Designing a minibinder against a YokE-like PH domain

The target is a YokE-like PH domain-containing protein from Pseudomonadota.

Target sequence: MFDFKNASKEELEREYKRIAKECGDDTFFTKKELNHLPSALMEMEQVIAFSSGLMDNNTWLIVLTDRRILFLDKGMFFGLKQTAIPINKVNAVSGKTGMILGAIEISDGHATRKIKNVPKATVLHFVNKVQETIPPFHSEVQHLM

Starting binder: MSSRLQVRVEVKDDIVTVTRLDTGERRRYPLPPDGSVTVERRRNVVIVRLELPDGVVFIPIRR

Backbone model:
């Protein structure tokens, strides 16, 4: 477990590069964006995967953590607008690749967030990681714990 | 924690590889250069959909 919120800048940069390499590309975010990210995280929240894309006419850095899928607006003031889907509220995730740019959809039961213009190298890895991070279905968790 | 269906889907060299992480079982499917892959996870099923020039192939994966 890595302390994303309180790590030194050098430790953060190494950890971010490791994660981005697993995602297939790191060209869609900047050092400024990554330096800002700890301020948007909860204590001991773990960053698992990155992607990016267009949603509702805005471009977002998309961060999968152990607690949520976090969207940080890549506009003039990075992170000024943000939104999130708690990971335990995700009931479907899909990704499409095979084109220049990919797509991801995330459903929370009442709405589906449709993200387009996703770097195609990141699509399947991100969807795989979301699947691996979603808790067991609610009935299984309740009965097992 | 209980075991749950975890499936990794990868595309390399015009091959879709589907791996069940709980068993290590791997299956491979050809994907022509003009095809596309959709992976959907919901509940306890993963559906891999291959969109080919001449049709769509559905590959449901269940526990």
């Amino acid at each position: 477990m890595f302390d994303f919120k309180n790590a030194s800048k050098e430790e953060l940069e190494r950890e971010y590069k490791r994660i981005a390499k697993e995602c297939g590309d790191d060209t869609f975010f900047t050092k400024k964006e990554l330096n800002h990210l700890p301020s948007a995280l909860m204590e001991m929240e773990q960053v698992i995967a990155f992607s990016s894309g267009l949603m509702d006419n805005n471009t977002w850095l998309i961060v999968l953590t152990d607690r949520r899928i976090l969207f940080l607006d890549k506009g003039m003031f990075f992170g000024l607008k943000q939104t999130a889907i708690p990971i335990n509220k995700v009931n479907a995730v899909s990704g499409k690749t095979g084109m220049i740019l990919g797509a991801i959809e995330i459903s929370d039961g009442h709405a589906t967030r449709k993200i387009k213009n996703v770097p195609k190298a990141t699509v399947l890895h991100f969807v795989n990681k979301v699947q691996e991070t979603i808790p067991p279905f609610h009935s299984e968790v309740q009965h097992l714990m | 924690m209980s075991s749950r269906l975890q499936v990794r889907v990868e595309v390399k060299d015009d091959i879709v590889t589907v791996t069940r992480l709980d068993t290590g079982e791997r299956r491979r499917y050809p994907l022509p250069p003009d095809g596309s892959v959709t992976v959907e996870r919901r509940r306890n099923v993963v559906i891999v959909r291959l969109e080919l020039p001449d049709g769509v192939v559905f590959i449901p994966i269940r526990r």

Every structure and outcome here comes from computational prediction, not from experiment.

The first variant combines V39W and R41S in the binder's fourth strand, and is predicted to be far worse than the starting design. Originally, V39 pairs its backbone with target G95 and rests on target L124, while R41 pairs with target V93 and lies against target Q131. The variant cannot be placed reliably. Tryptophan may be too bulky here, but the two changes are not separated.

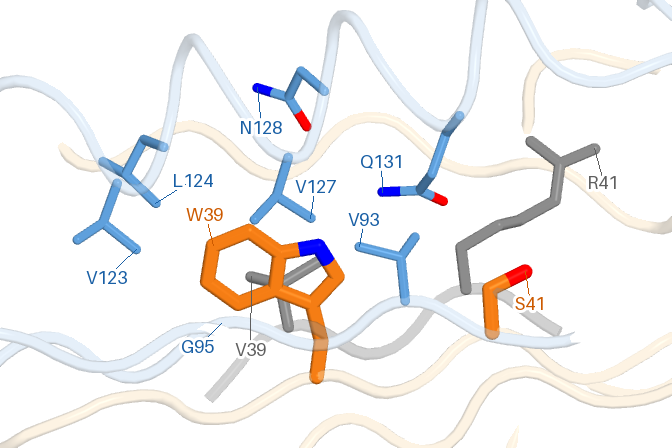
V39W and R41S near target V93, G95, L124 and Q131, with old side chains gray, new ones orange and target residues blue. Dashes in these pictures mark polar contacts in a single prediction; the text follows the consensus of the predictions, so the two can differ.

R43T, in a binder loop, is predicted to be detrimental to binding. Arginine lies against target F137, whereas threonine makes no lasting contact, perhaps for lack of reach. Binder R4 also loses its hydrogen bonds to the backbone of target E132 and I134.

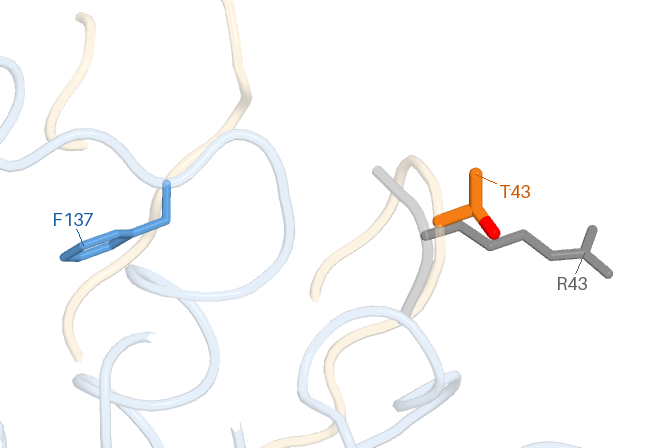
R43T beside target F137.

Together, V9N in the first strand and V37D in the fourth render the binder far less potent in the prediction. V9 and V37 make backbone hydrogen bonds to target N128 and T97, respectively, and the variant has no dependable binding position. Asparagine and aspartate suit strands less well than valine, so either could unsettle those bonds.

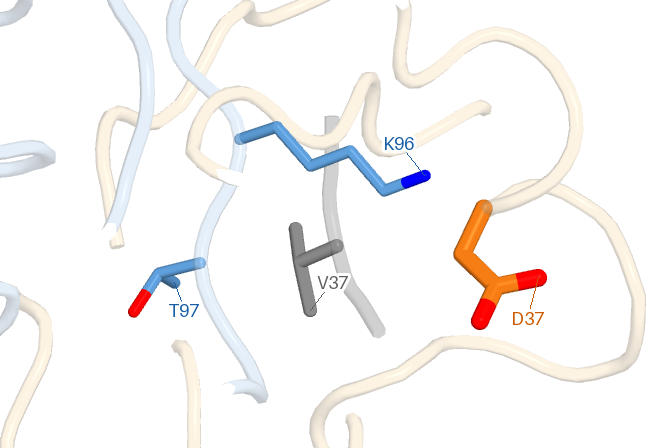
V37D laid onto the earlier pose, with target K96 and T97.

With E40P in the fourth strand and E51I in the fifth, the modelled grip is far looser. Binder E40 rests on target S94, and binder E51 forms a salt bridge with target K96; the variant's placement is uncertain. Proline disrupts strands and isoleucine cannot form a salt bridge, so either change may be responsible.

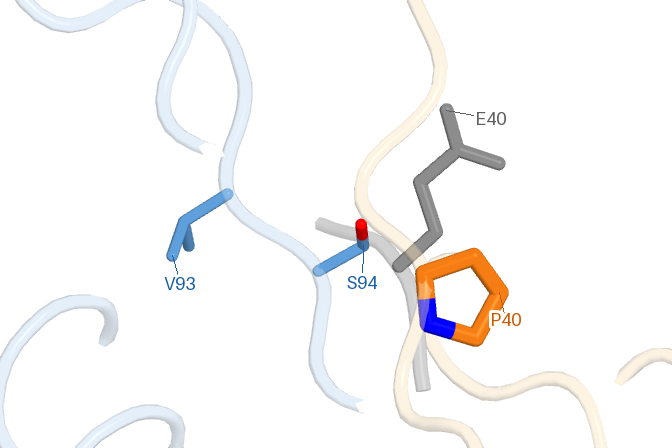
E40P laid onto the earlier pose, with target V93 and S94.

Against the starting design, the loop change N44K is computed to be about equivalent. Lysine reaches target F137, where asparagine has no stable contact. Meanwhile, binder Q6 gains a hydrogen bond to target Q131, and binder R4 and Q6 lose contacts with target E132. Gains and losses may cancel, and the change is not kept.

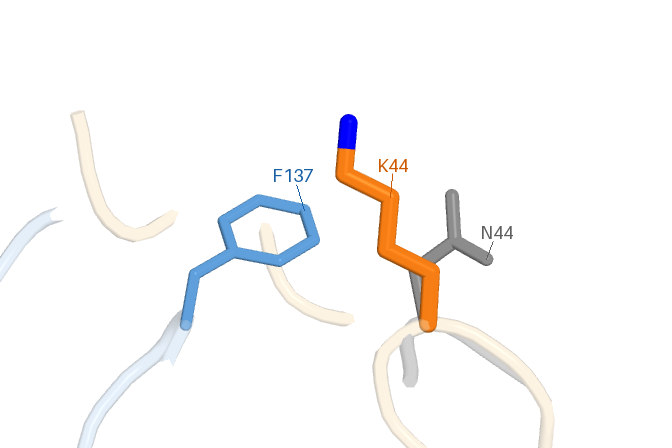
N44K beside target F137.

R63F, at the binder's C-terminus, is predicted to be neutral for binding. Neither side chain holds a contact with the target, which probably explains why trading a charge for an aromatic ring matters so little.

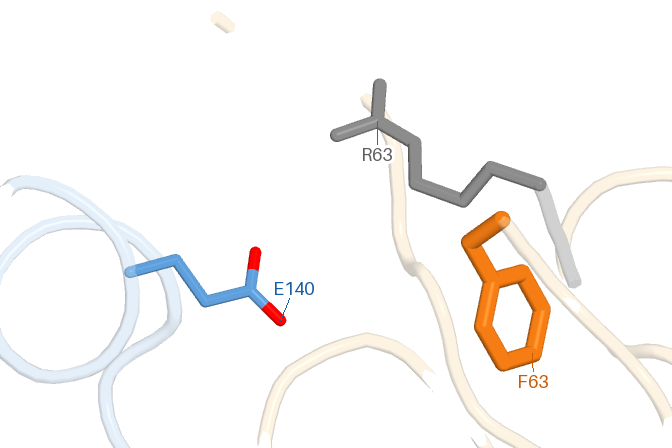
R63F with target E140.

S2A, in the N-terminal loop, leaves predicted potency about the same. Serine only grazes target P136 and alanine only grazes target H138, so the hydroxyl seems dispensable. The starting sequence remains the best design so far.

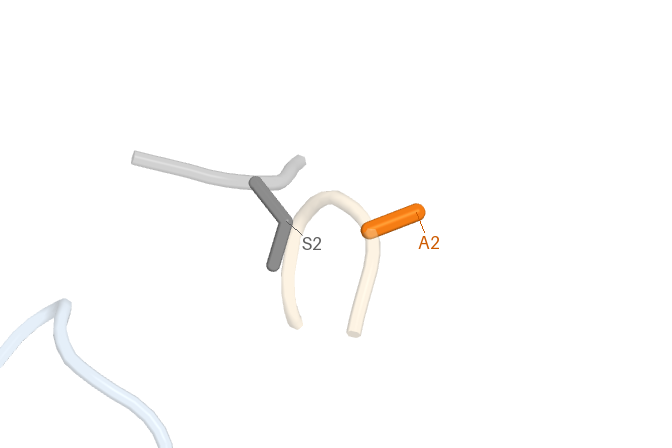
S2A, with the old binder laid onto the new pose.

The V9S variant's predicted grip is far tighter, and it becomes the best design so far. Serine keeps the first strand's backbone hydrogen bond to target N128. Elsewhere, binder V37 settles against target T97, while binder V11 and L21 lose their packing on target L124 and E132, respectively. A smaller side chain may let the binder seat differently, but these contacts do not explain so large a gain.

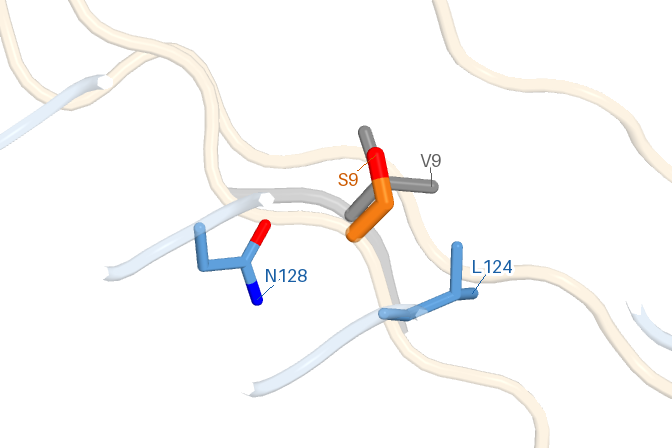
V9S beside target L124 and N128.

Compared with this new reference, R43L is predicted to be far worse. The loop arginine now only brushes target N91 and F137, yet with leucine no convincing complex emerges. Such light contacts do not account for the loss, although this and R43T both suggest that arginine's length or charge matters.

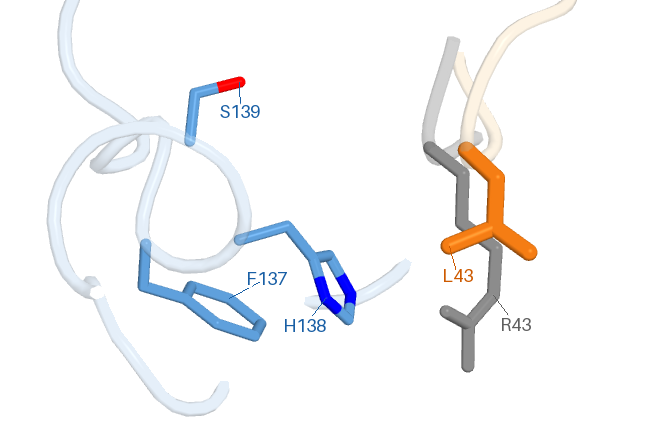
R43L with target F137, H138 and S139.

V7L, in the first strand, is expected to be highly detrimental to binding. The backbone of V7 hydrogen-bonds to target Q131, and the leucine variant cannot be positioned with any certainty. Both side chains are hydrophobic, but valine branches next to the backbone, which may help hold the strand in shape.

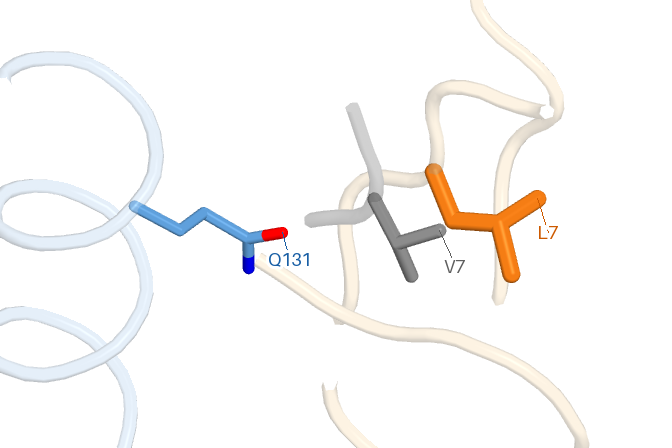
V7L laid onto the earlier pose, with target Q131.

R41S, now on its own, renders the binder more potent in the prediction and is carried forward with V9S. Like arginine, serine pairs its backbone with target V93 and both hydrogen-bonds to and rests against target Q131. Binder Q6 gains packing on target Q131, and binder R4 trades hydrogen bonds to the backbone of target Q131 and I134 for one to target N91, while settling against target I134. Removing a long side chain plausibly makes room for this rearrangement. It also points to V39W as the likelier problem in the first variant.

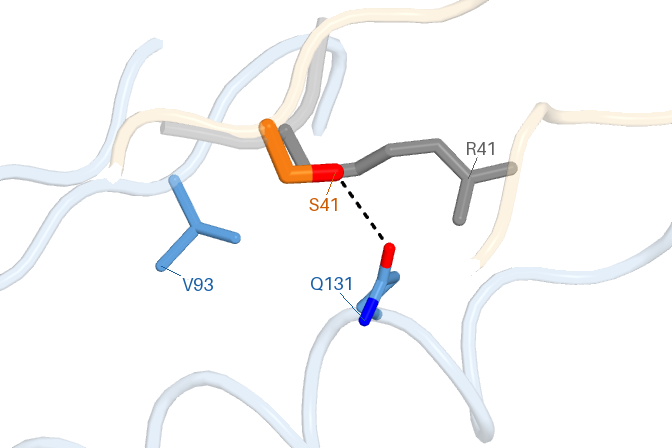
R41S beside target V93 and Q131.

With Q6E in the N-terminal loop and E51R in the fifth strand, the computed grip is far looser. The binder adopts a different pose, and its E6 lacks glutamine's hydrogen bond and packing with target Q131. Binder R51 only skims target L124, and the salt bridge to target K96 is gone. Repulsion from that lysine is a plausible cause, though neither change is tested alone.

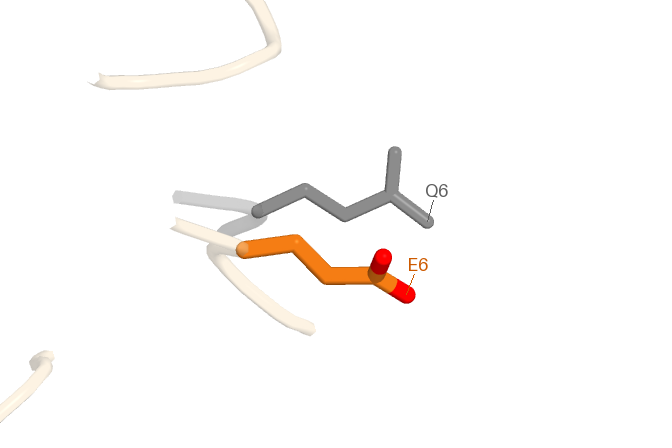
Q6E, with the old binder laid onto the new pose.

Relative to the best design so far, S41M is predicted to be worse. Methionine keeps the backbone pairing with target V93 and lies against target V127 and Q131, but loses the hydrogen bond to Q131. Binder R4 also switches from target N91 back to target Q131. Since serine beats both arginine and methionine, this position appears to prefer a small polar residue.

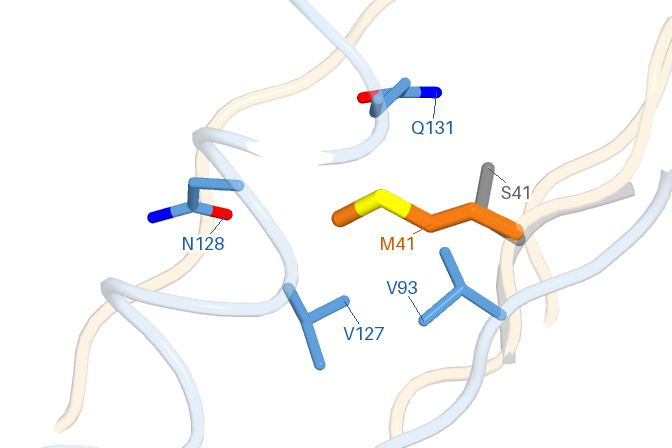
S41M among target V93, V127, N128 and Q131.

S2L together with the reversion S9V is predicted to benefit binding, and both are carried forward. Where binder S2 merely grazes target F137, L2 pairs its backbone with that residue and nestles against it and target S139. Binder M1 joins in on target F137 and H138, and binder S36 gains a hydrogen bond to target G98. Binder V9 keeps the bond to target N128 and rests on target L124, which binder V39 releases. Because V9S alone was strongly favored, hydrophobic anchoring of the N-terminus is the likelier source of the gain, but no variant isolates it.

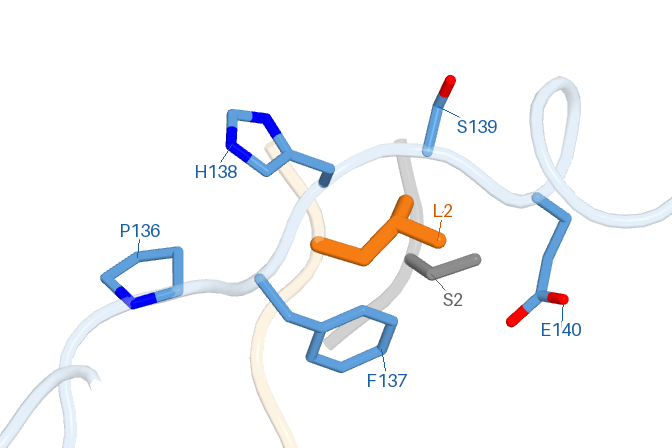
S2L alongside target P136 through E140.

R4M in the N-terminal loop and R8Q in the first strand make the modelled binder far less potent. R4 hydrogen-bonds to the backbone of target N91 and leans on target I134, while R8 lies against target N128 and forms a salt bridge with target E132. Neither replacement keeps a stable contact, and the pose shifts. The reach and charge of one or both arginines probably help position the binder.

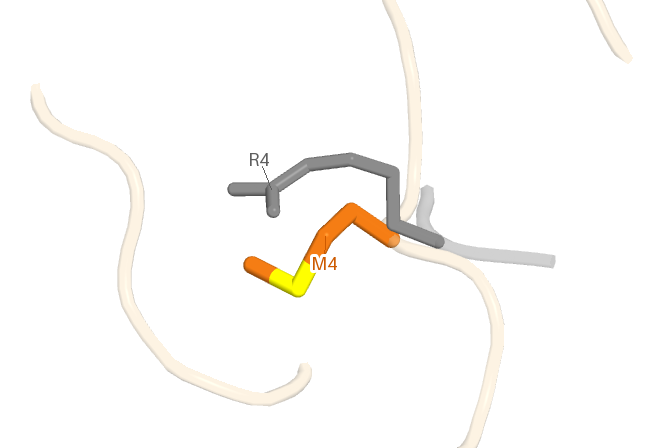
R4M, with the old binder laid onto the new pose.

With V11N in the first strand and G35L in a loop, the expected grip is far looser. Binder position 11 only brushes target L124 either way, and position 35 moves its faint contact from target G98 to T97. Yet the pose shifts, and binder M1 leaves target P136, F137 and H138. The effect may be indirect, through loss of a strand-favoring valine or a flexible glycine.

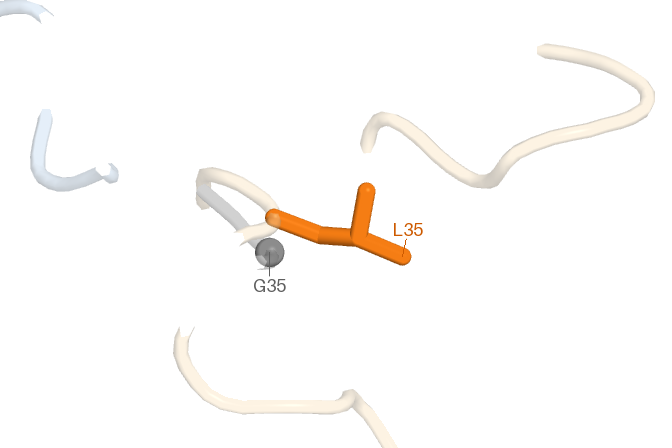
The G35L change in the binder.

S3A with Q6S, both in the N-terminal loop, is computed to be about equivalent to the best design so far and is not kept. Binder position 3 stays at the margin, near target P136. Binder S6 retains the hydrogen bond to the backbone of target Q131 but loses the packing there. New hydrogen bonds from binder S36 and S41 to target T97 and Q131, respectively, may compensate.

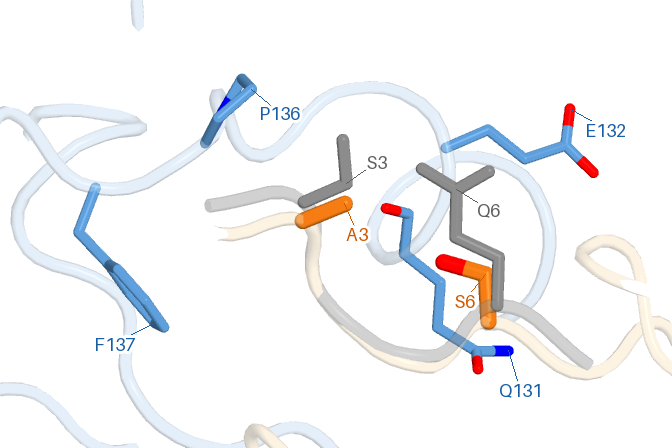
Q6S and S3A with target Q131, E132, P136 and F137.

V9Q is predicted to be strongly detrimental to binding. Like valine, glutamine rests on target L124 and keeps the backbone bond to target N128, so the contacts do not explain the drop. Size seems a likelier cause than polarity, since serine does well at this strand position.

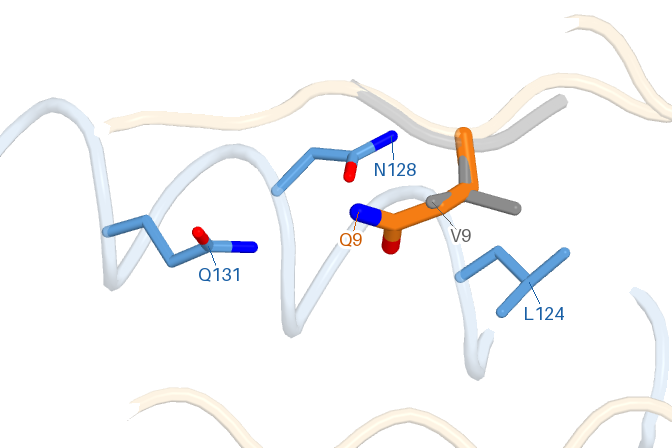
V9Q beside target L124, N128 and Q131.

The best design overall differs from the start by S2L and R41S. It is predicted to bind far better, with a confidently modelled interface.

Final binder: MLSRLQVRVEVKDDIVTVTRLDTGERRRYPLPPDGSVTVESRRNVVIVRLELPDGVVFIPIRR

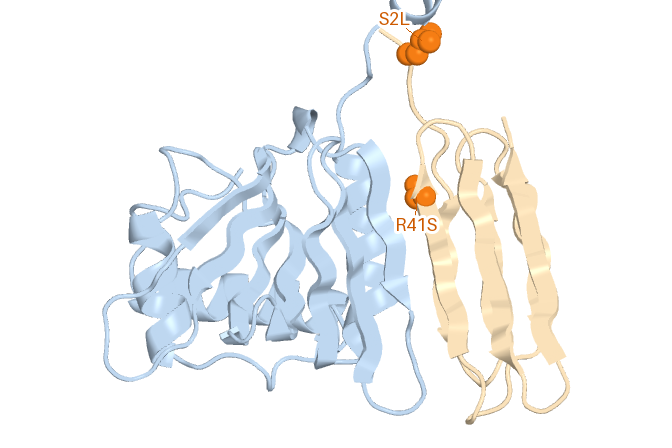
The final complex, with the target pale blue, the binder pale orange and the changed side chains, L2 and S41, as orange spheres.

The predictions favor a binder whose fourth strand pairs with the target's backbone, through binder V37, V39 and S41 opposite target T97, G95 and V93. Position 41 does best with a small polar side chain. Along the target helix, binder positions 7 and 9 make backbone hydrogen bonds to target Q131 and N128, with valine preferred over leucine at 7 and a compact serine or valine at 9. Hydrophobic M1 and L2 of the binder cover the loop around target F137, where binder R43 outperforms both threonine and leucine.

The favored designs also keep binder R4 against the target backbone, binder R8 opposite target E132, and binder E51 opposite target K96, although these are tested only in paired changes. The predictions argue against long side chains at binder positions 9 and 41. Less certainly, they argue against tryptophan at 39, replacing the glycine at 35, and putting proline, aspartate or asparagine into the contacting strands.